The target is thioredoxin from Latilactobacillus, a small protein that reduces disulfide bonds in other proteins.

Target sequence: MIQTVTEQNIASFVQTQPLVILDFWADWCAPCRIMTPMITELHEQLADQFGLGTVDVEDQAALAEQYAIQSVPTLLIFKNGQATEKVTGAFPKEKLKRYLDKKIAEM

The starting binder is a 116-residue nanobody: QLQLVESGGGLVQAGGSLRLSCTASGSYDSMGWFRQGPGKEREFVAVILVEDDFTYYVDSVKGRFTISRDNAKNTLYLQMNSLKSEDTAVYYCAALAPSGSLKAYWGKGTRVTVSS

The two are predicted to dock like this:
């Protein structure tokens, strides 16, 4: 499932599946125009295997600060409710697919 | 701090071509073009990623516009071919700096007017 994530729902959302990924983005972020549609499409293909949340850094400055998000796009990986790694930047779909397959396999 | 200077806008007839330039004063992770037409919200046009020069375009300009860059001059280009009246807009260069802030850096814009 895809969730708009806020300070109010992040704690429960990251507990909803063993693997949860948060996509930090902004409307002024040109490379986010690549990454957000791409991970959304891949999530549709792999939906049972990870949860996907989106975090607008303009609305959620406190979350960006809490997790030291210093640029967008950034994917924040939660395993069993705990933040484990960040991936910053945009990259091609095949590279993102391989990364997601790896994270799924690590669960 | 990071400064972006656009140039190349002007008046052109439909079907014509223009090349926009944007020179950056420093390092960036990505650069792209946005545009704002009369009475419209600013919209994404094209982006190029520094790491591998991967490009992406909004559907309305695919096949007509080409984004590129020249690292030696720290300059981003937008080649606009087969221009249409709906391409009339102020075109803005935007960049994301490598670290330290969650904001884009914008140029002042360059006006493109496509006449029929």
């Amino acid at each position: 499932m895809i969730q708009t994530v806020t300070e109010q729902n992040i704690a429960s959302f990251v507990q909803t599946q063993p693997l949860v990924i948060l996509d930090f983005w902004a409307d002024w972020c040109a490379p986010c125009r690549i990454m957000t549609p791409m991970i959304t499409e891949l999530h549709e293909q792999l939906a049972d295997q990870f949860g996907l949340g989106t975090v607008d850094v303009e609305d959620q400055a406190a979350l960006a600060e809490q997790y030291a998000i210093q640029s967008v796009p950034t994917l924040l990986i939660f395993k069993n409710g705990q933040a484990t790694e960040k991936v910053t930047g945009a990259f091609p779909k095949e590279k993102l697919k391989r990364y997601l397959d790896k994270k799924i396999a690590e669960m | 701090q990071l400064q972006l200077v656009e140039s190349g806008g002007g008046l052109v007839q439909a079907g014509g071509s223009l090349r926009l330039s944007c020179t950056a004063s420093g390092s960036y992770d990505s650069m792209g073009w946005f545009r704002q037409g009369p009475g419209k919200e600013r919209e994404f046009v094209a982006v190029i990623l520094v790491e591998d020069d991967f490009t992406y375009y909004v559907d309305s300009v695919k096949g007509r516009f080409t984004i590129s860059r020249d690292n030696a001059k720290n300059t981003l280009y937008l080649q606009m071919n087969s221009l249409k009246s709906e391409d009339t807009a102020v075109y803005y260069c935007a960049a994301l700096a490598p670290s330290g802030s969650l904001k884009a850096y914008w140029g002042k814009g360059t006006r493109v007017t496509v006449s029929s």

The site centres on the target's active-site motif, where W28, C29, A30 and P31 form a mostly hydrophobic patch that continues along a helix to R33 and I34. Two target loops flank it, one running from I69 to V72 and the other from A90 to P92. Numbering is sequential along each chain and follows no antibody scheme. Every structure and outcome here is a computed view of the interface, not a laboratory measurement.

## Step 1: L96K

L96K seems to hurt predicted binding badly. The leucine, at the start of the binder's CDR3, rests against target W28, C29 and P31. With lysine there is no reliable pose, plausibly because burying a charge on this patch is costly.

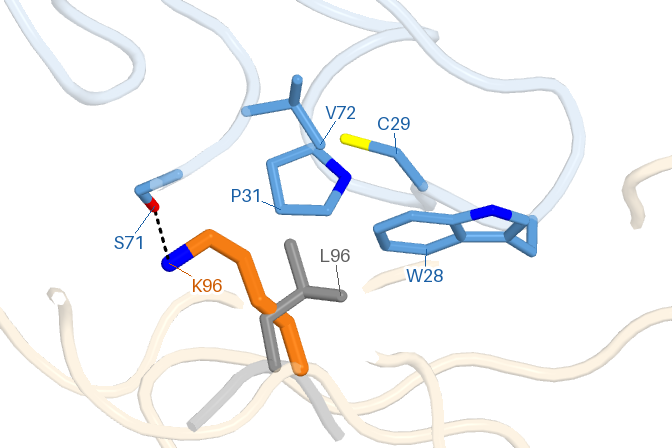
L96K beside target W28, C29 and P31, with the old side chain gray, the new one orange and target residues blue. These views use one predicted model apiece and draw its polar contacts as dashes; the text follows the consensus of the predictions, so the two can differ.

## Step 2: V47D

V47D renders the modelled binder less sticky toward the target. The valine, at the start of CDR2, touches target A30, P31 and I34, whereas the aspartate variant cannot be placed with confidence. Those nonpolar side chains probably offer a carboxylate nothing in exchange for its water.

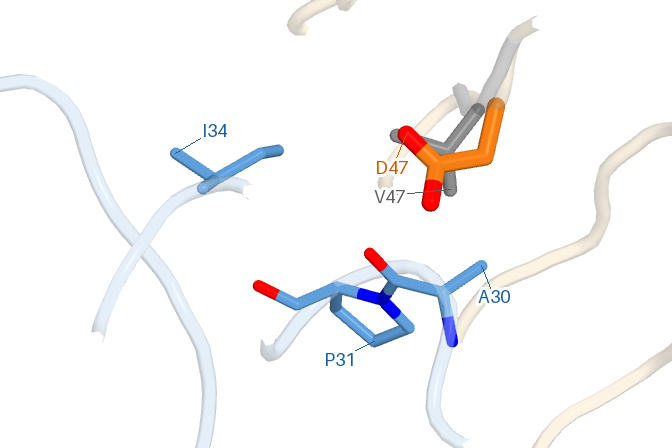
V47D near target A30, P31 and I34, with the variant laid onto the earlier design's pose.

## Step 3: L96Q

With L96Q, predicted binding improves over the starting design, and the edit is carried forward. Glutamine keeps the contact with target W28, trades C29 and P31 for S71, and hydrogen-bonds to the backbone of V72. Binder L102 meanwhile loses its contact with target W28. A neutral amide likely suits this spot because the target backbone gives it a partner.

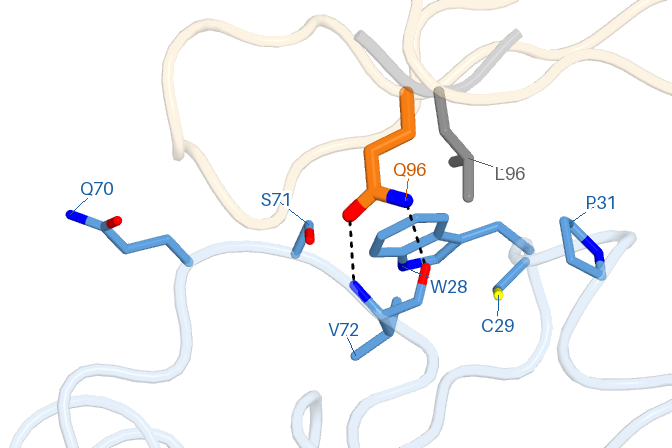
L96Q among target W28, C29, P31, S71 and V72.

## Step 4: L102Y

Computed against the best design so far, L102Y is strongly negative for binding. This CDR3 leucine lies against target V57, Q70 and S71, and tyrosine keeps those while adding W28 and A64. Binder L49 also gains target P31, and binder Q96 packs against target V72. The added contacts don't explain the loss, though the rigid, hydroxyl-tipped ring may fit poorly.

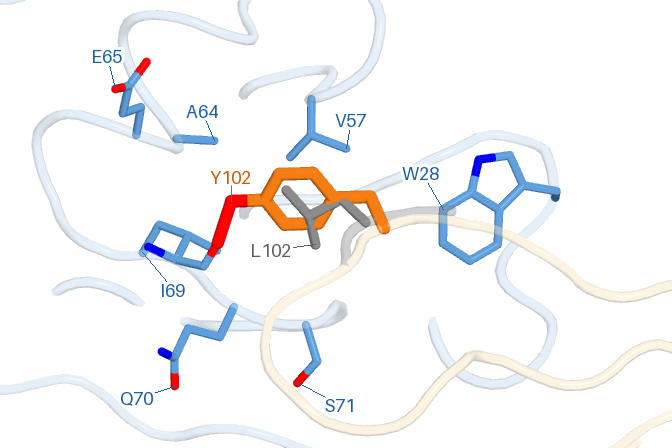
L102Y with target W28, V57, A64, Q70 and S71.

## Step 5: Q96M

Basically, Q96M pushes predicted binding downward. Methionine touches target W28, P31 and V72 but gives up S71 and the hydrogen bond to V72. Elsewhere, binder F54 and Y56 gain target I34 and R33 respectively, binder S101 makes a backbone hydrogen bond with target Q70, and binder L102 leaves target V57. The gains apparently fail to repay the losses.

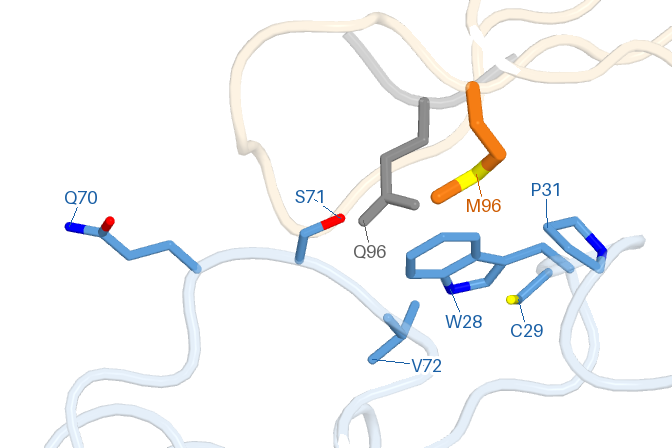
Q96M beside target W28, P31, S71 and V72.

## Step 6: L49M

L49M appears to harm binding in the prediction. This CDR2 side chain moves from target A90 to P31, while binder F54 gains target F91 and binder F34 loses target W28. Branched leucine may hold this edge of the interface better than flexible methionine.

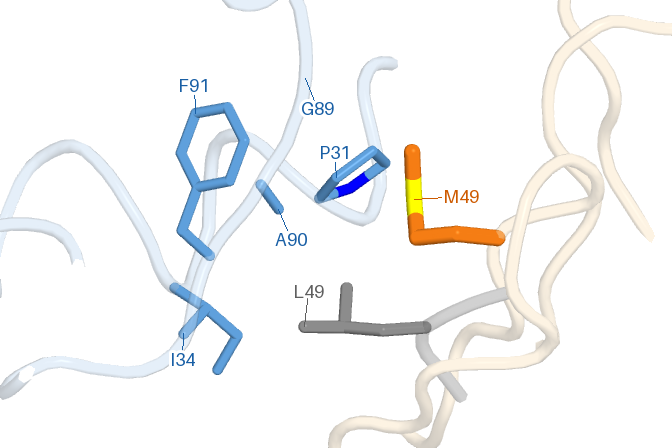
L49M with target P31, I34, A90 and F91.

## Step 7: S30I

S30I is predicted to make the binder less sticky. The CDR1 serine touches target P31, but isoleucine finds no lasting contact. Binder M31 meets that proline instead, and binder F54 shifts from target P92 to I34, suggesting that the bulkier residue changes how the nanobody sits.

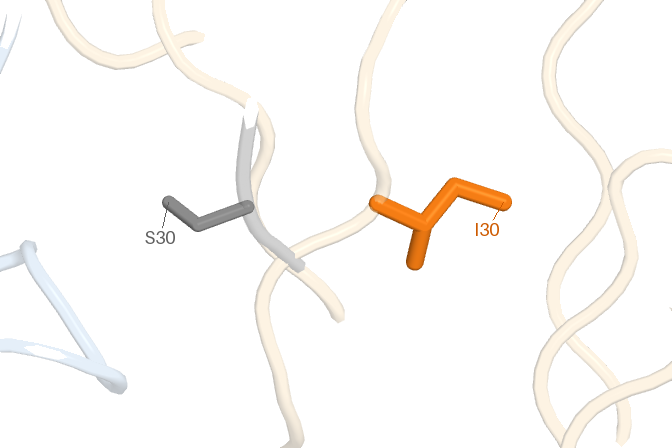
S30I, with the old binder laid onto the new pose and no target residue close enough to draw.

## Step 8: Q96A

With Q96A, predicted binding deteriorates sharply relative to the best design so far. Alanine only grazes target W28 and loses both the S71 contact and the hydrogen bond to V72. A methyl group is presumably too short to span the gap.

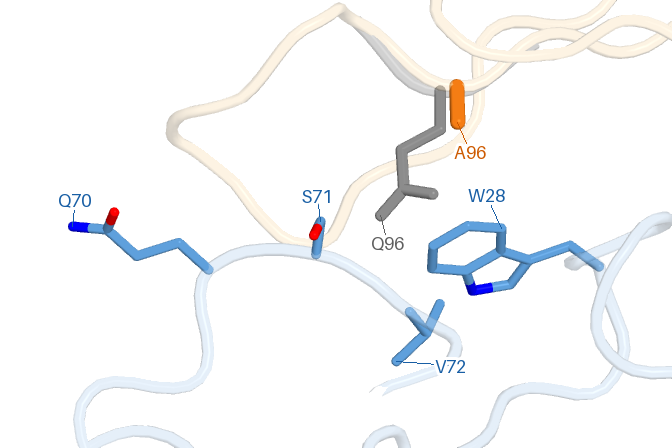
Q96A facing target W28, Q70, S71 and V72.

## Step 9: F54L

The computed outcome of F54L is positive for binding, so it joins L96Q in the best design so far. Both side chains at this CDR2 position rest on target P92. The new contact is over in CDR3, where binder G100 forms a backbone-to-backbone hydrogen bond with target Q70. The smaller leucine may let the nanobody settle differently, though that link is indirect.

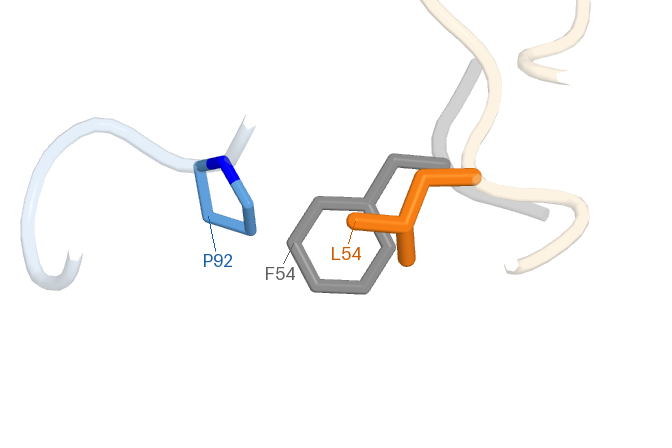
F54L next to target P92.

## Step 10: K103S

Put simply, K103S lowers predicted binding. Lysine and serine alike merely brush target W28 from this CDR3 position, so the contacts leave the loss unexplained.

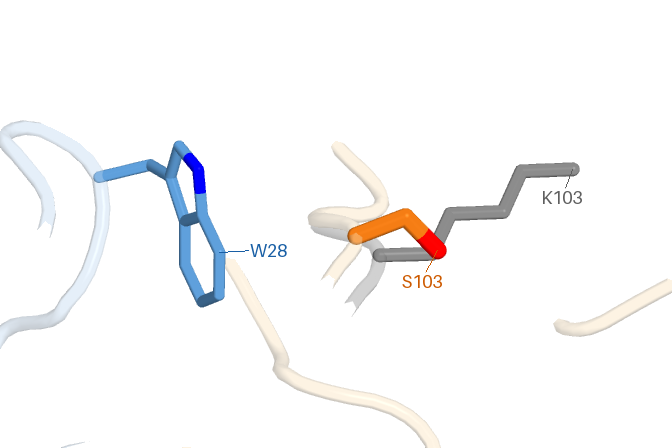
K103S near target W28.

## Step 11: L102R

L102R seems to do heavy damage to modelled binding. Leucine sits against target V57, I69, Q70 and S71; arginine exchanges S71 for A64 and hydrogen-bonds to the I69 backbone. That bond probably cannot pay for bringing a large charged group among nonpolar side chains. Like tyrosine, arginine is both longer and more polar than leucine.

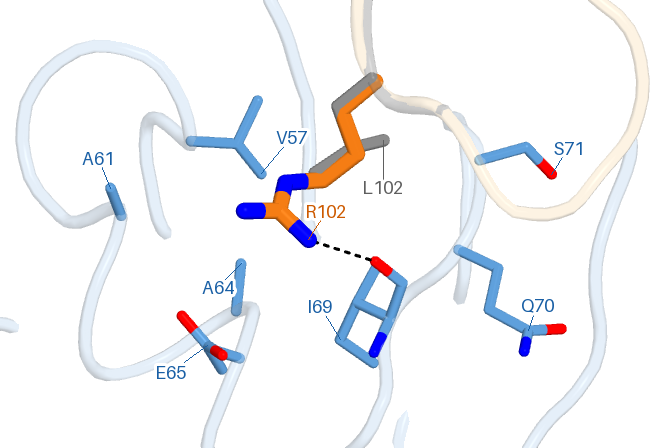
L102R among target V57, A64, I69, Q70 and S71.

## Step 12: Q96V

Q96V leaves the binder about as sticky as before in the prediction, and glutamine stays. Valine lacks the hydrogen bond and the S71 contact, but fits against target W28, C29 and V72, while binder D29 gains a hydrogen bond to target S71. Compact packing and this new bond may together make up for the missing amide.

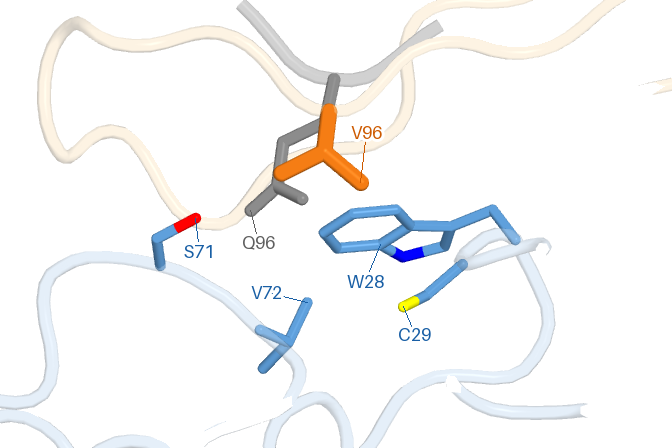
Q96V with target W28, C29, S71 and V72.

## Step 13: Q96A

With Q96A, now in the design carrying F54L, expected binding again deteriorates steeply. Alanine scarcely reaches target W28 and gives up S71 and V72, and binder F34 loses its hold on W28 too. The need for reach at position 96 seems to persist in this background.

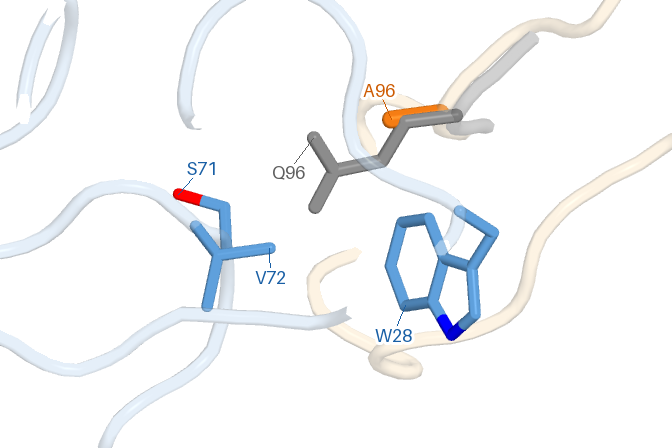
Q96A beside target W28, S71 and V72.

## Step 14: S30Y

Computed against the best design so far, S30Y is negative for binding. Tyrosine retains serine's contact with target P31 and adds C29, so contacts alone don't account for the result. Taken with isoleucine, it suggests that there is little room for bulk here.

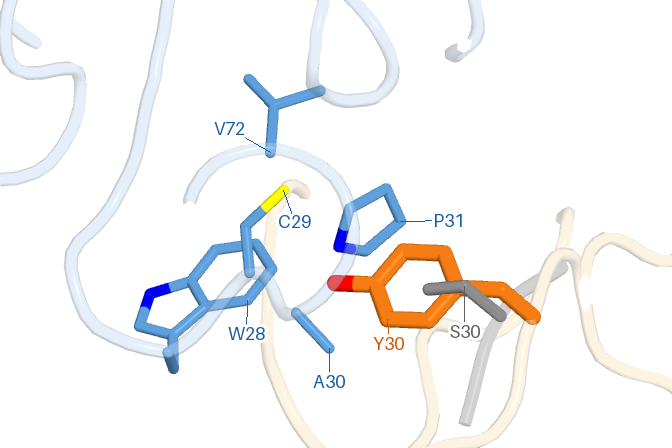
S30Y near target W28, C29, A30 and P31.

## Step 15: Q96S

In short, Q96S drives predicted binding far down. Serine hardly meets target W28 and keeps neither the S71 contact nor the V72 bond. Binder F34 also loses target W28, and binder G100 loses its backbone bond to target Q70. Polarity without length appears to be insufficient.

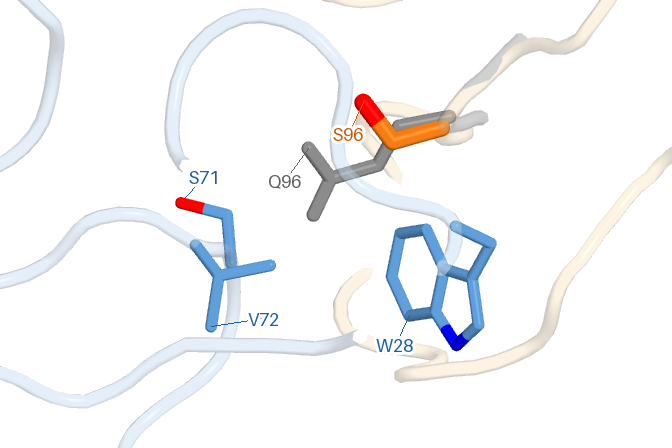
Q96S facing target W28, S71 and V72.

## Step 16: Q96L

Q96L, which restores the starting residue, seems to hurt predicted binding greatly. Leucine returns to target W28, C29 and P31 and abandons S71 and V72. This agrees with step 3 and suggests that engaging V72 matters, since glutamine, valine and methionine all reach it and fare better than the residues that don't.

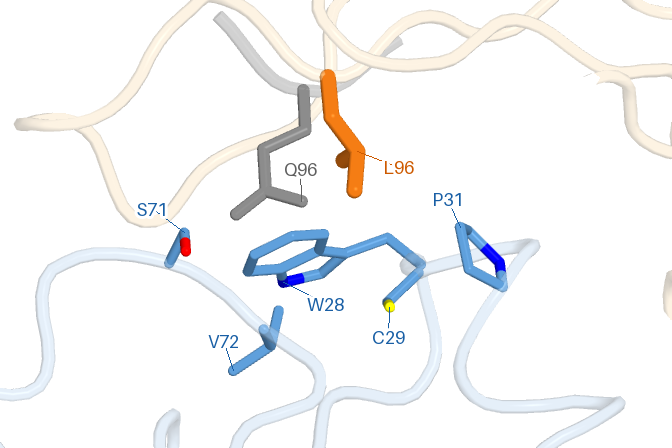
Q96L among target W28, C29, P31, S71 and V72.

## Step 17: G32K

G32K renders the binder far less sticky in the prediction. The glycine, just after the CDR1 loop, makes only glancing contact with target A30, and the lysine variant has no dependable pose. The absence of a side chain probably leaves space that the target needs.

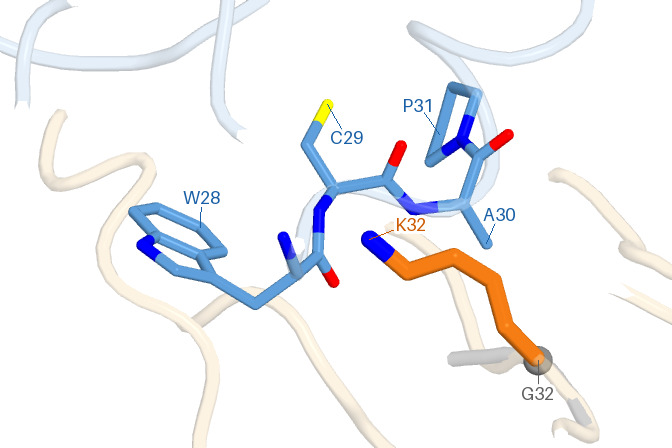
G32K near target W28, C29, A30 and P31, with the variant laid onto the earlier design's pose.

## Step 18: M31I

With M31I, predicted binding improves relative to the best design so far, and the edit is kept. Neither residue touches the target consistently, so the contacts offer no explanation. This position usually points into a nanobody's core, where isoleucine might steady CDR1.

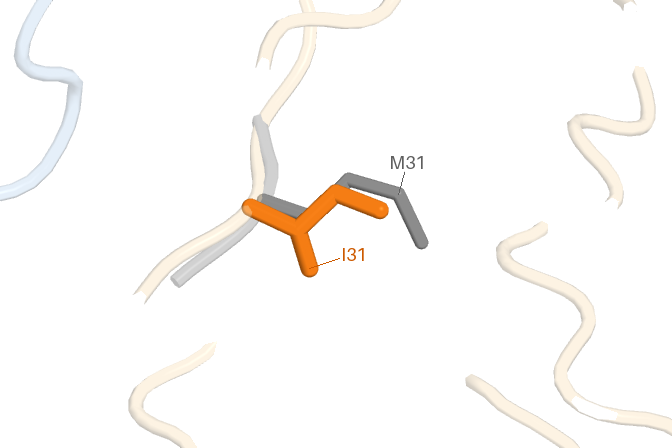
M31I, with no target residue close enough to draw.

## The final design

The best design overall carries M31I/F54L/L96Q. It is predicted to bind far better than the start, and its interface is modelled with confidence.

Final sequence: QLQLVESGGGLVQAGGSLRLSCTASGSYDSIGWFRQGPGKEREFVAVILVEDDLTYYVDSVKGRFTISRDNAKNTLYLQMNSLKSEDTAVYYCAAQAPSGSLKAYWGKGTRVTVSS

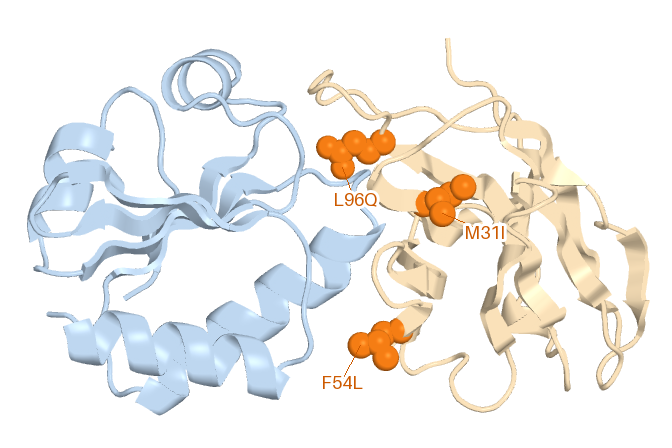
The whole final complex, with the target pale blue, the binder pale orange and the side chains changed by M31I/F54L/L96Q as orange spheres.

## What this target wants

The predictions favor a hydrophobic face over the active site. Binder F34, F44, V47 and Y56 cover the target helix from A30 to I34, while binder F34, A104 and W106 meet target W28. Of these, only V47 is tested by an edit.

At binder position 96 they favor an uncharged side chain that reaches both target W28 and V72: glutamine with its backbone hydrogen bond, or valine about equally. Leucine is preferred among the residues tried at binder 102, against target V57 and I69 to S71, and at 49 and 54, against target A90 and P92. Binder G100 adds a backbone bond to target Q70, and isoleucine at binder 31 seems to help indirectly.

The predictions argue against aspartate at binder 47, lysine at 32 or 96, bulk at 30, long polar side chains at 102, and serine in place of K103. At 96 they also disfavor alanine, serine, leucine and, less severely, methionine. Extra contacts alone are a poor guide, since several variants gain them and still lose predicted binding.